User: The target is a peptidoglycan endopeptidase from Lachnospiraceae.

Target sequence: MHSHGKRKQQPLQKLRQQKQPPGKQRIQSQLPAGQAVVDFACQFIGNPYVWGGTSLTNGADCSGFVQAVYANFGISMPRTSSQMRSAGVEVSFEQAIPGDVFCYEGHVGIYIGDGQIVNAIDETHGIGISSATYTNIITIRRLV

Starting minibinder: QALLDPRSPEGQRVRRMQAKMIIFDRLVERSGLPDEEIKRRMQRHSGLEDADIDDVDAVNAIVDAIIAAQ

Modelled complex:
Amino acid sequence: MHSHGKRKQQPLQKLRQQKQPPGKQRIQSQLPAGQAVVDFACQFIGNPYVWGGTSLTNGADCSGFVQAVYANFGISMPRTSSQMRSAGVEVSFEQAIPGDVFCYEGHVGIYIGDGQIVNAIDETHGIGISSATYTNIITIRRLV
Amino acid sequence: QALLDPRSPEGQRVRRMQAKMIIFDRLVERSGLPDEEIKRRMQRHSGLEDADIDDVDAVNAIVDAIIAAQ
């Protein structure tokens, strides 16, 4: 698999022994699948926000960022933040783990634990860390 | 769970970003326009980030105007 190598090499590969989740990850077999998503997503902190963008390196918006992160793991998410509210399985905040997708009105982010999300924030901040409770959470979705 | 005060400067920045993304999402869902064209039209539509996101008719009017623009 070829990942976005500009910031790192491959790392990250994927996955377990096979290409098929779950079970194609060598180093990653020691991490929960959600932590692997978070580790990948956090590599792009500092990269730009672009309305309508889906590029982890050249610019993404909030849902484009989440969609592109999960696409690296073979999971196809819908394009808009409102559509993501029906993806995967709902979990409560008490049960949230790293990798879960937090959905808000007009926004989404990926939970990294400790009350924080990684997300495409806005044009000034780019991809970065925010409080998971900066506004009302509509739903939390588990994809892995 | 601590919420931002919507009257604070940070809460207002968040609300303006919500407005932009709600409008963008509806344009993606309703228009069939390429993402670059949606972005171009939104950039030309001043004040859309001040939309009252709780007023569905106001949001829809902005979306309709952007779909109709050139």
């Amino acid at each position: 698999m070829h990942s976005h190598g500009k910031r790192k090499q491959q790392p990250l590969q994927k996955l377990r022994q096979q290409k098929q989740p779950p079970g194609k990850q060598r180093i990653q077999s020691q991490l929960p699948a959600g932590q692997a998503v978070v580790d990948f997503a956090c590599q792009f902190i500092g990269n730009p926000y672009v309305w309508g963008g889906t590029s982890l390196t050249n610019g993404a918006d909030c849902s484009g960022f989440v969609q592109a992160v999960y696409a690296n793991f073979g999971i196809s998410m819908p394009r808009t933040s409102s559509q993501m509210r029906s993806a995967g399985v709902e979990v409560s905040f008490e049960q949230a783990i790293p990798g879960d997708v937090f959905c808000y009105e007009g926004h989404v982010g990926i939970y990294i634990g400790d009350g924080q999300i990684v997300n495409a924030i806005d044009e000034t901040h780019g991809i970065g860390i925010s409080s998971a409770t900066y506004t009302n959470i509509i739903t939390i979705r588990r994809l892995v | 769970q601590a919420l931002l005060d919507p009257r604070s400067p940070e809460g207002q920045r968040v609300r303006r970003m919500q407005a932009k993304m709600i409008i963008f999402d509806r344009l993606v869902e309703r228009s069939g326009l390429p993402d670059e064209e949606i972005k171009r039209r939104m950039q030309r539509h001043s004040g859309l980030e001040d939309a009252d996101i709780d007023d569905v008719d106001a949001v829809n009017a902005i979306v309709d105007a952007i779909i109709a623009a050139q």

Expert: All structures and outcomes here are computed predictions, not laboratory measurements.

User: The first mutant carries Lys20→Met, Glu29→Arg and Asp35→Asn. What do the original residues touch?

Expert: In the binder's first helix, Lys20 packs on target Trp51 and forms a salt bridge with Glu123, while Glu29 hydrogen-bonds to target Thr80 and Ser82. Asp35, in the second helix, grazes target Gly52 and Arg79. The mutant is inferior by the score to the starting design, our baseline, and has no reliable pose. Losing those polar interactions may matter, but no single substitution can be blamed.

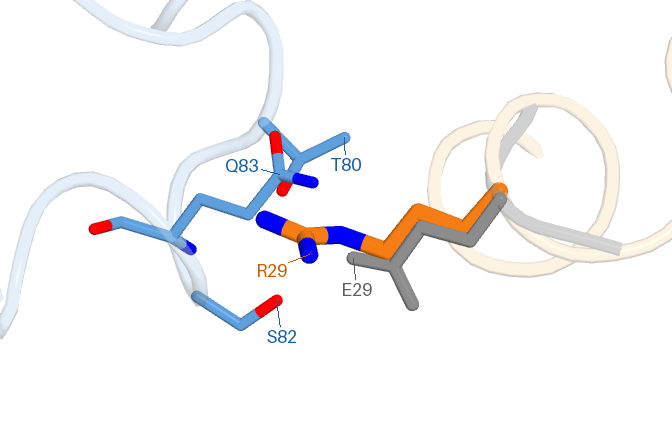
Glu29→Arg near Thr80, Ser82 and Gln83, overlaid on the earlier pose, with the old side chain gray, the new one orange and target residues blue. Only one of the repeated predictions is pictured each time, with dashes for its possible hydrogen bonds; the description keeps to bonds found in a majority of the models.

User: What about Asp25→Tyr, Val28→Asp and Lys39→Ile?

Expert: Binder Asp25 hydrogen-bonds to target Ser81 and, like Val28, rests against target Thr80; binder Lys39 lies on target Trp51. By the score this combination is inferior, and its placement is uncertain. Tyrosine may be too bulky beside the serine, though the other substitutions could also contribute.

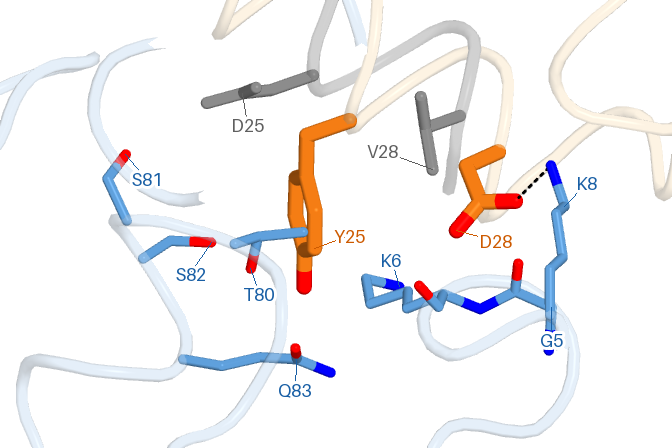
Asp25→Tyr and Val28→Asp with target residues including Thr80, Ser81 and Ser82.

User: How does Gln18→Met fare?

Expert: Gln18, in the binder's first helix, hydrogen-bonds to the backbone of target Glu105. The score rates the mutant inferior, and no dependable pose emerges. Methionine lacks the amide that makes this bond, a likely cause.

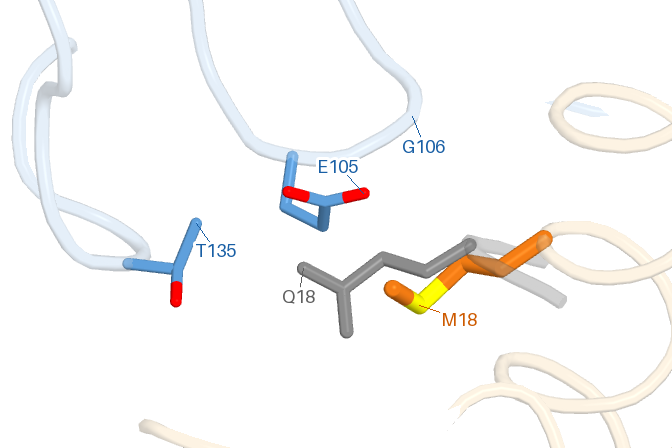
Gln18→Met with target Glu105, Gly106 and Thr135.

User: And its neighbor, Met17→Phe?

Expert: Binder Met17 packs against target Tyr49 and Asp122. Phenylalanine is inferior by the score and leaves the docking unresolved. A rigid ring may fit poorly where a flexible chain can adapt.

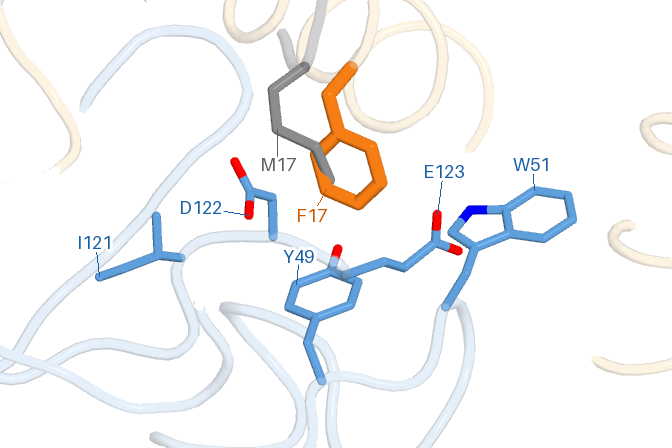
Met17→Phe with target Tyr49, Trp51 and Asp122.

User: Suppose we combine Lys20→Arg, Asp25→Leu and Glu29→Lys.

Expert: Binder Lys20 pairs with target Glu123, and the two acids hydrogen-bond along target Thr80 to Ser82. The result is inferior by the score, with no trustworthy pose. Arginine keeps the positive charge, so removing both carboxylates seems the likelier problem.

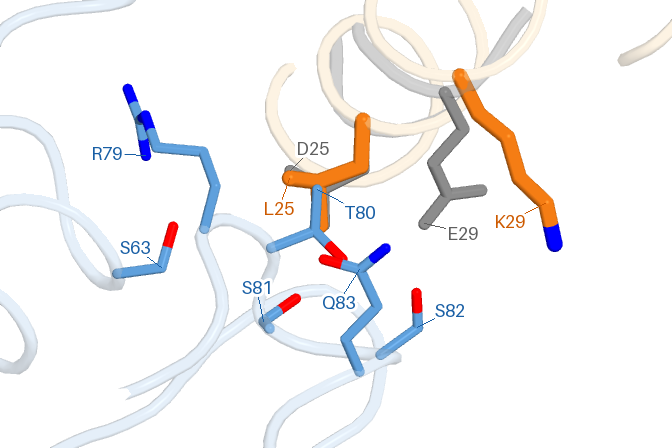
Asp25→Leu and Glu29→Lys near target Thr80, Ser81 and Ser82, overlaid on the earlier pose.

User: What does Glu49→Ile do?

Expert: Glu49 sits in a binder loop without a consistent target contact. This mutant is far superior by the score and becomes the baseline. Ile49 packs on target Trp51, whose broad ring probably suits a hydrocarbon better than a carboxylate. Elsewhere, binder Lys20 gains a backbone hydrogen bond with Trp51 and binder Arg13 meets target Asp122, though binder Glu29 loses its bond to target Ser82.

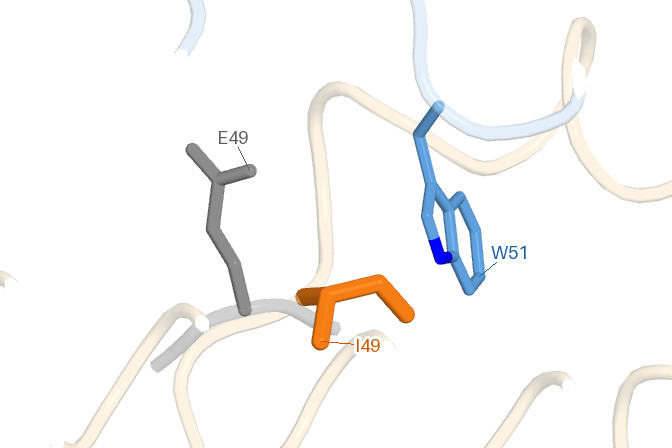
Glu49→Ile with target Trp51, the old binder overlaid on the new pose.

User: With Ile49 in place, what about Met21→Gln?

Expert: Met21, in the binder's first helix, packs on target Asp61, Cys62 and Gly106. Glutamine proves superior by the score and joins the baseline. It keeps the Cys62 and Gly106 contacts and hydrogen-bonds to target Ser63, while binder Asp25 picks up a bond to the backbone of target Ser81. An amide of similar length apparently fills the space while satisfying a polar partner.

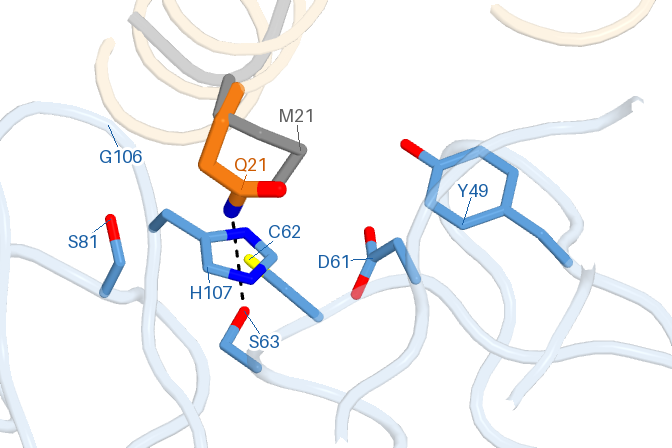
Met21→Gln with target Cys62, Ser63 and Gly106.

User: How about Ile49→Val?

Expert: The binder's Ile49 rests on target Trp51. By the score, valine is far inferior. It makes no lasting target contact, and binder Arg13 and Val14 lose their hold on target Asp122 and Tyr134, respectively. One carbon shorter, valine probably cannot reach the tryptophan.

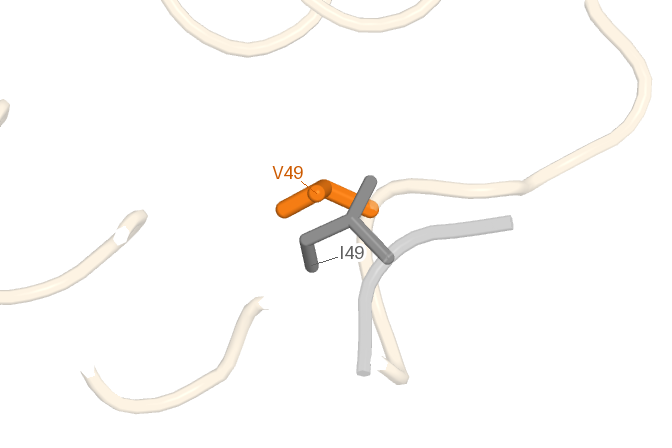
Ile49→Val, the old binder overlaid on the new pose, with no target residue near enough to draw.

User: Next come Gln18→Met, Asp35→Leu and Lys39→Arg together.

Expert: Binder Gln18 bonds to the backbone of target Glu105, binder Asp35 has no stable contact, and binder Lys39 brushes target Gly52. The set comes out inferior by the score. Met18 packs on target Glu105 and Gly106, Leu35 on target Arg79, and Arg39 on target Gly52. This packing may not repay the lost hydrogen bonds from Gln18 and from binder Asp25 to the target's Ser81 backbone.

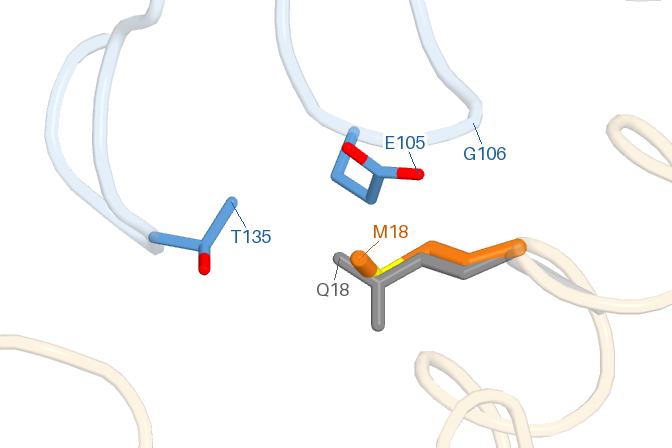
Gln18→Met with target Glu105, Gly106 and Thr135.

User: What happens with Asp25→Leu alone?

Expert: Binder Asp25 now hydrogen-bonds to both the side chains and the backbone of target Ser81 and Ser82. The score finds leucine far inferior, and the pose becomes unreliable. Leucine is roughly the same shape but cannot accept hydrogen bonds, which likely leaves those groups unsatisfied.

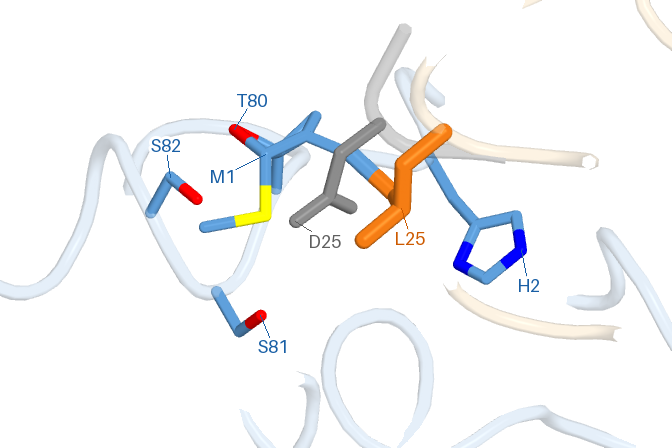
Asp25→Leu with target residues including Thr80, Ser81 and Ser82.

User: And Asp25→Ser?

Expert: This replaces the same serine-bonding carboxylate with a hydroxyl. It is far inferior by the score, without a credible pose. Polarity alone seems insufficient: the target's serines begin a helix, where exposed backbone NH groups tend to favor a negative charge.

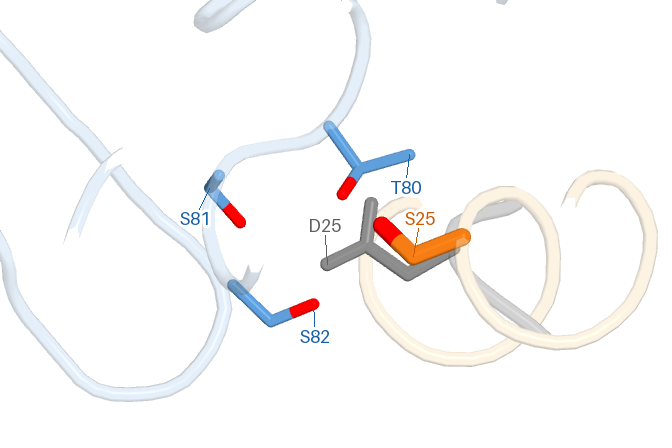
Asp25→Ser with target Thr80, Ser81 and Ser82.

User: What about Ile66→Leu?

Expert: Ile66, in the binder's third helix, has no regular contact with the target. The mutant is far inferior by the score. Leu66 makes none either, yet binder Lys20 loses its salt bridge to target Glu123, binder Ile23 leaves target Trp51, and binder Arg13 stops packing on target Asp122. Altered packing within the binder is possible, but the contacts do not establish a cause.

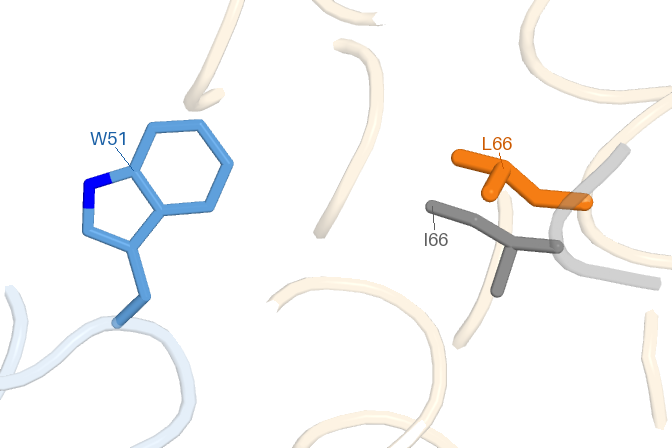
Ile66→Leu with target Trp51.

User: How do Leu3→Phe, Gln21→Asn and Ile53→Leu compare?

Expert: The binder's loop residues Leu3 and Ile53 touch target Thr135 and Glu105, respectively, and binder Gln21 bonds to target Ser63. The mutant is about level by the score, so the baseline stays. Phe3 adds target Asn136, Leu53 keeps Glu105, and Asn21 bonds instead to target Tyr49 and the Gly106 backbone. The shorter amide seems to find other partners, though the three effects could offset one another.

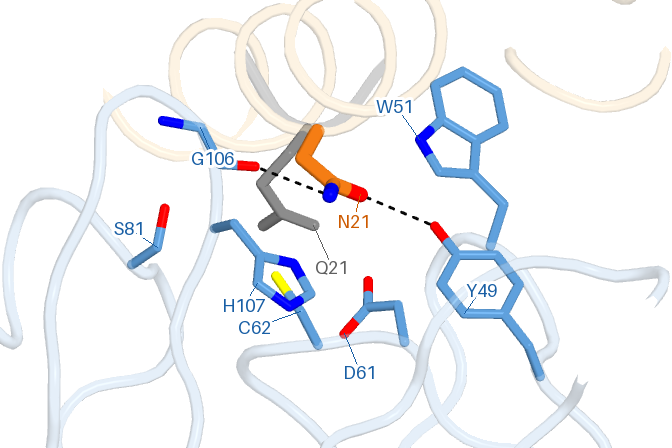
Gln21→Asn with target Tyr49, Cys62 and Gly106.

User: And Leu3→Gln, Asp35→Leu and Met42→Phe?

Expert: Binder Leu3 packs on target Thr135 and Asp35 has no persistent contact, while Met42, in the binder's second helix, lies against target Trp51 and Gly52. The score rates this mutant superior, and all three substitutions enter the baseline. Gln3 only skims target Thr133, and Leu35 target Gly52, Thr54 and Arg79. Phe42 packs on Trp51, joined by binder Phe24 and Ile38, as binder Ile23 and Ile49 lose that contact. A rearranged hydrophobic cluster may explain the gain, but no substitution is isolated.

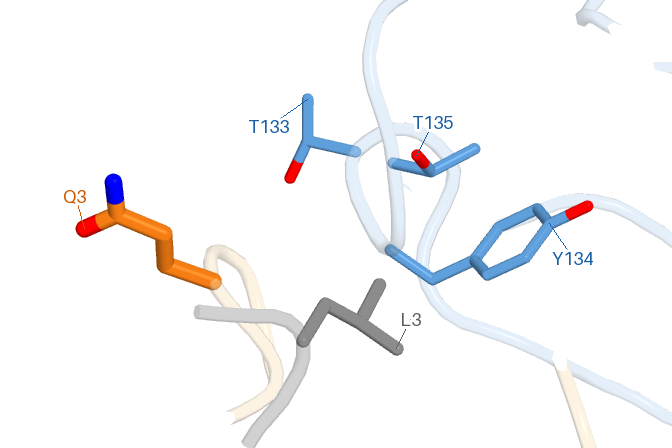
Leu3→Gln with target Thr133, Tyr134 and Thr135.

User: What does Lys39→Arg do by itself?

Expert: Lys39, in the binder's second helix, packs on target Gly52. Arginine is inferior by the score. It adds a hydrogen bond to the Gly52 backbone, but binder Lys20 loses its backbone bond with target Trp51 and its salt bridge to target Glu123. The larger group may shift the binder, costing more than it gains.

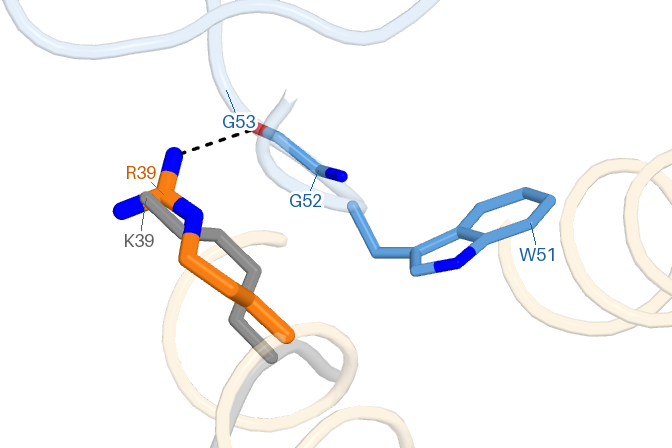
Lys39→Arg with target Trp51, Gly52 and Gly53.

User: What about Gln18→Met, Phe42→Met and Ile53→Pro?

Expert: Binder Gln18 and Ile53 both engage target Glu105, and binder Phe42 sits on target Trp51. Together the substitutions are far inferior by the score. Met18 packs on Glu105 without the hydrogen bond, Met42 still touches Trp51, and Pro53 loses steady contact. Binder Lys20 and Asp25 also lose their backbone bonds with target Trp51 and Ser81. A looser grip on Glu105 may contribute, although the effects cannot be separated.

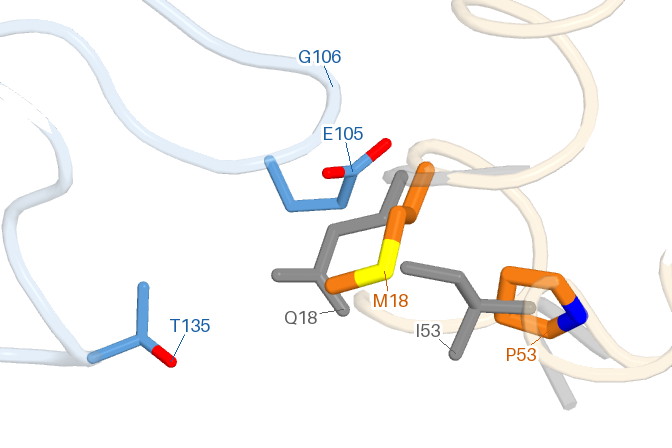
Gln18→Met and Ile53→Pro with target Glu105, Gly106 and Thr135.

User: Which design is best overall?

Expert: The one carrying Leu3→Gln, Met21→Gln, Asp35→Leu, Met42→Phe and Glu49→Ile. It is far superior to the start by the score, with a confidently predicted interface.

Final sequence: QAQLDPRSPEGQRVRRMQAKQIIFDRLVERSGLPLEEIKRRFQRHSGLIDADIDDVDAVNAIVDAIIAAQ

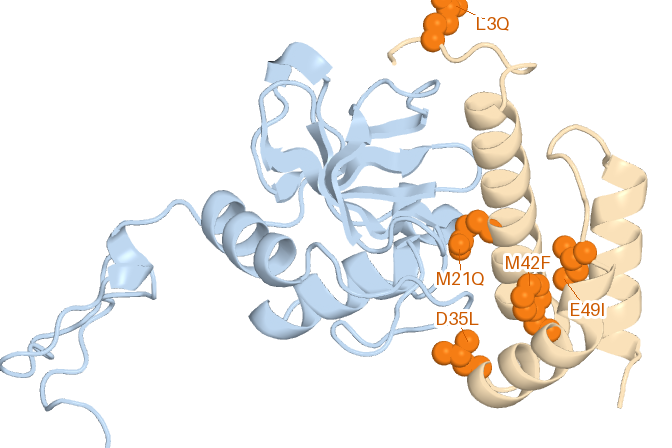
The final complex, target pale blue and binder pale orange, with side chains that differ from the start as orange spheres.

User: What does this target want from a binder?

Expert: The predictions favor a first helix that offers well-placed polar groups: Asp25 for target Ser81 and Ser82, Glu29 for target Thr80 and Ser82, Gln18 for the backbone of target Glu105, and Lys20 for target Glu123. Binder position 21 suits an amide near target Cys62, with glutamine reaching Ser63, and position 17 suits flexible methionine against target Tyr49.

They also favor hydrophobic side chains around target Trp51, supplied by binder Phe24, Leu27, Ile38 and Phe42. Isoleucine is preferred to glutamate or valine at binder position 49, although its direct contact does not persist in the final design.

In the binder, the predictions argue against replacing Asp25, even with polar serine, and against Met18, Phe17 and Arg39. They also disfavor Leu66, so even a conservative substitution away from the interface calls for caution.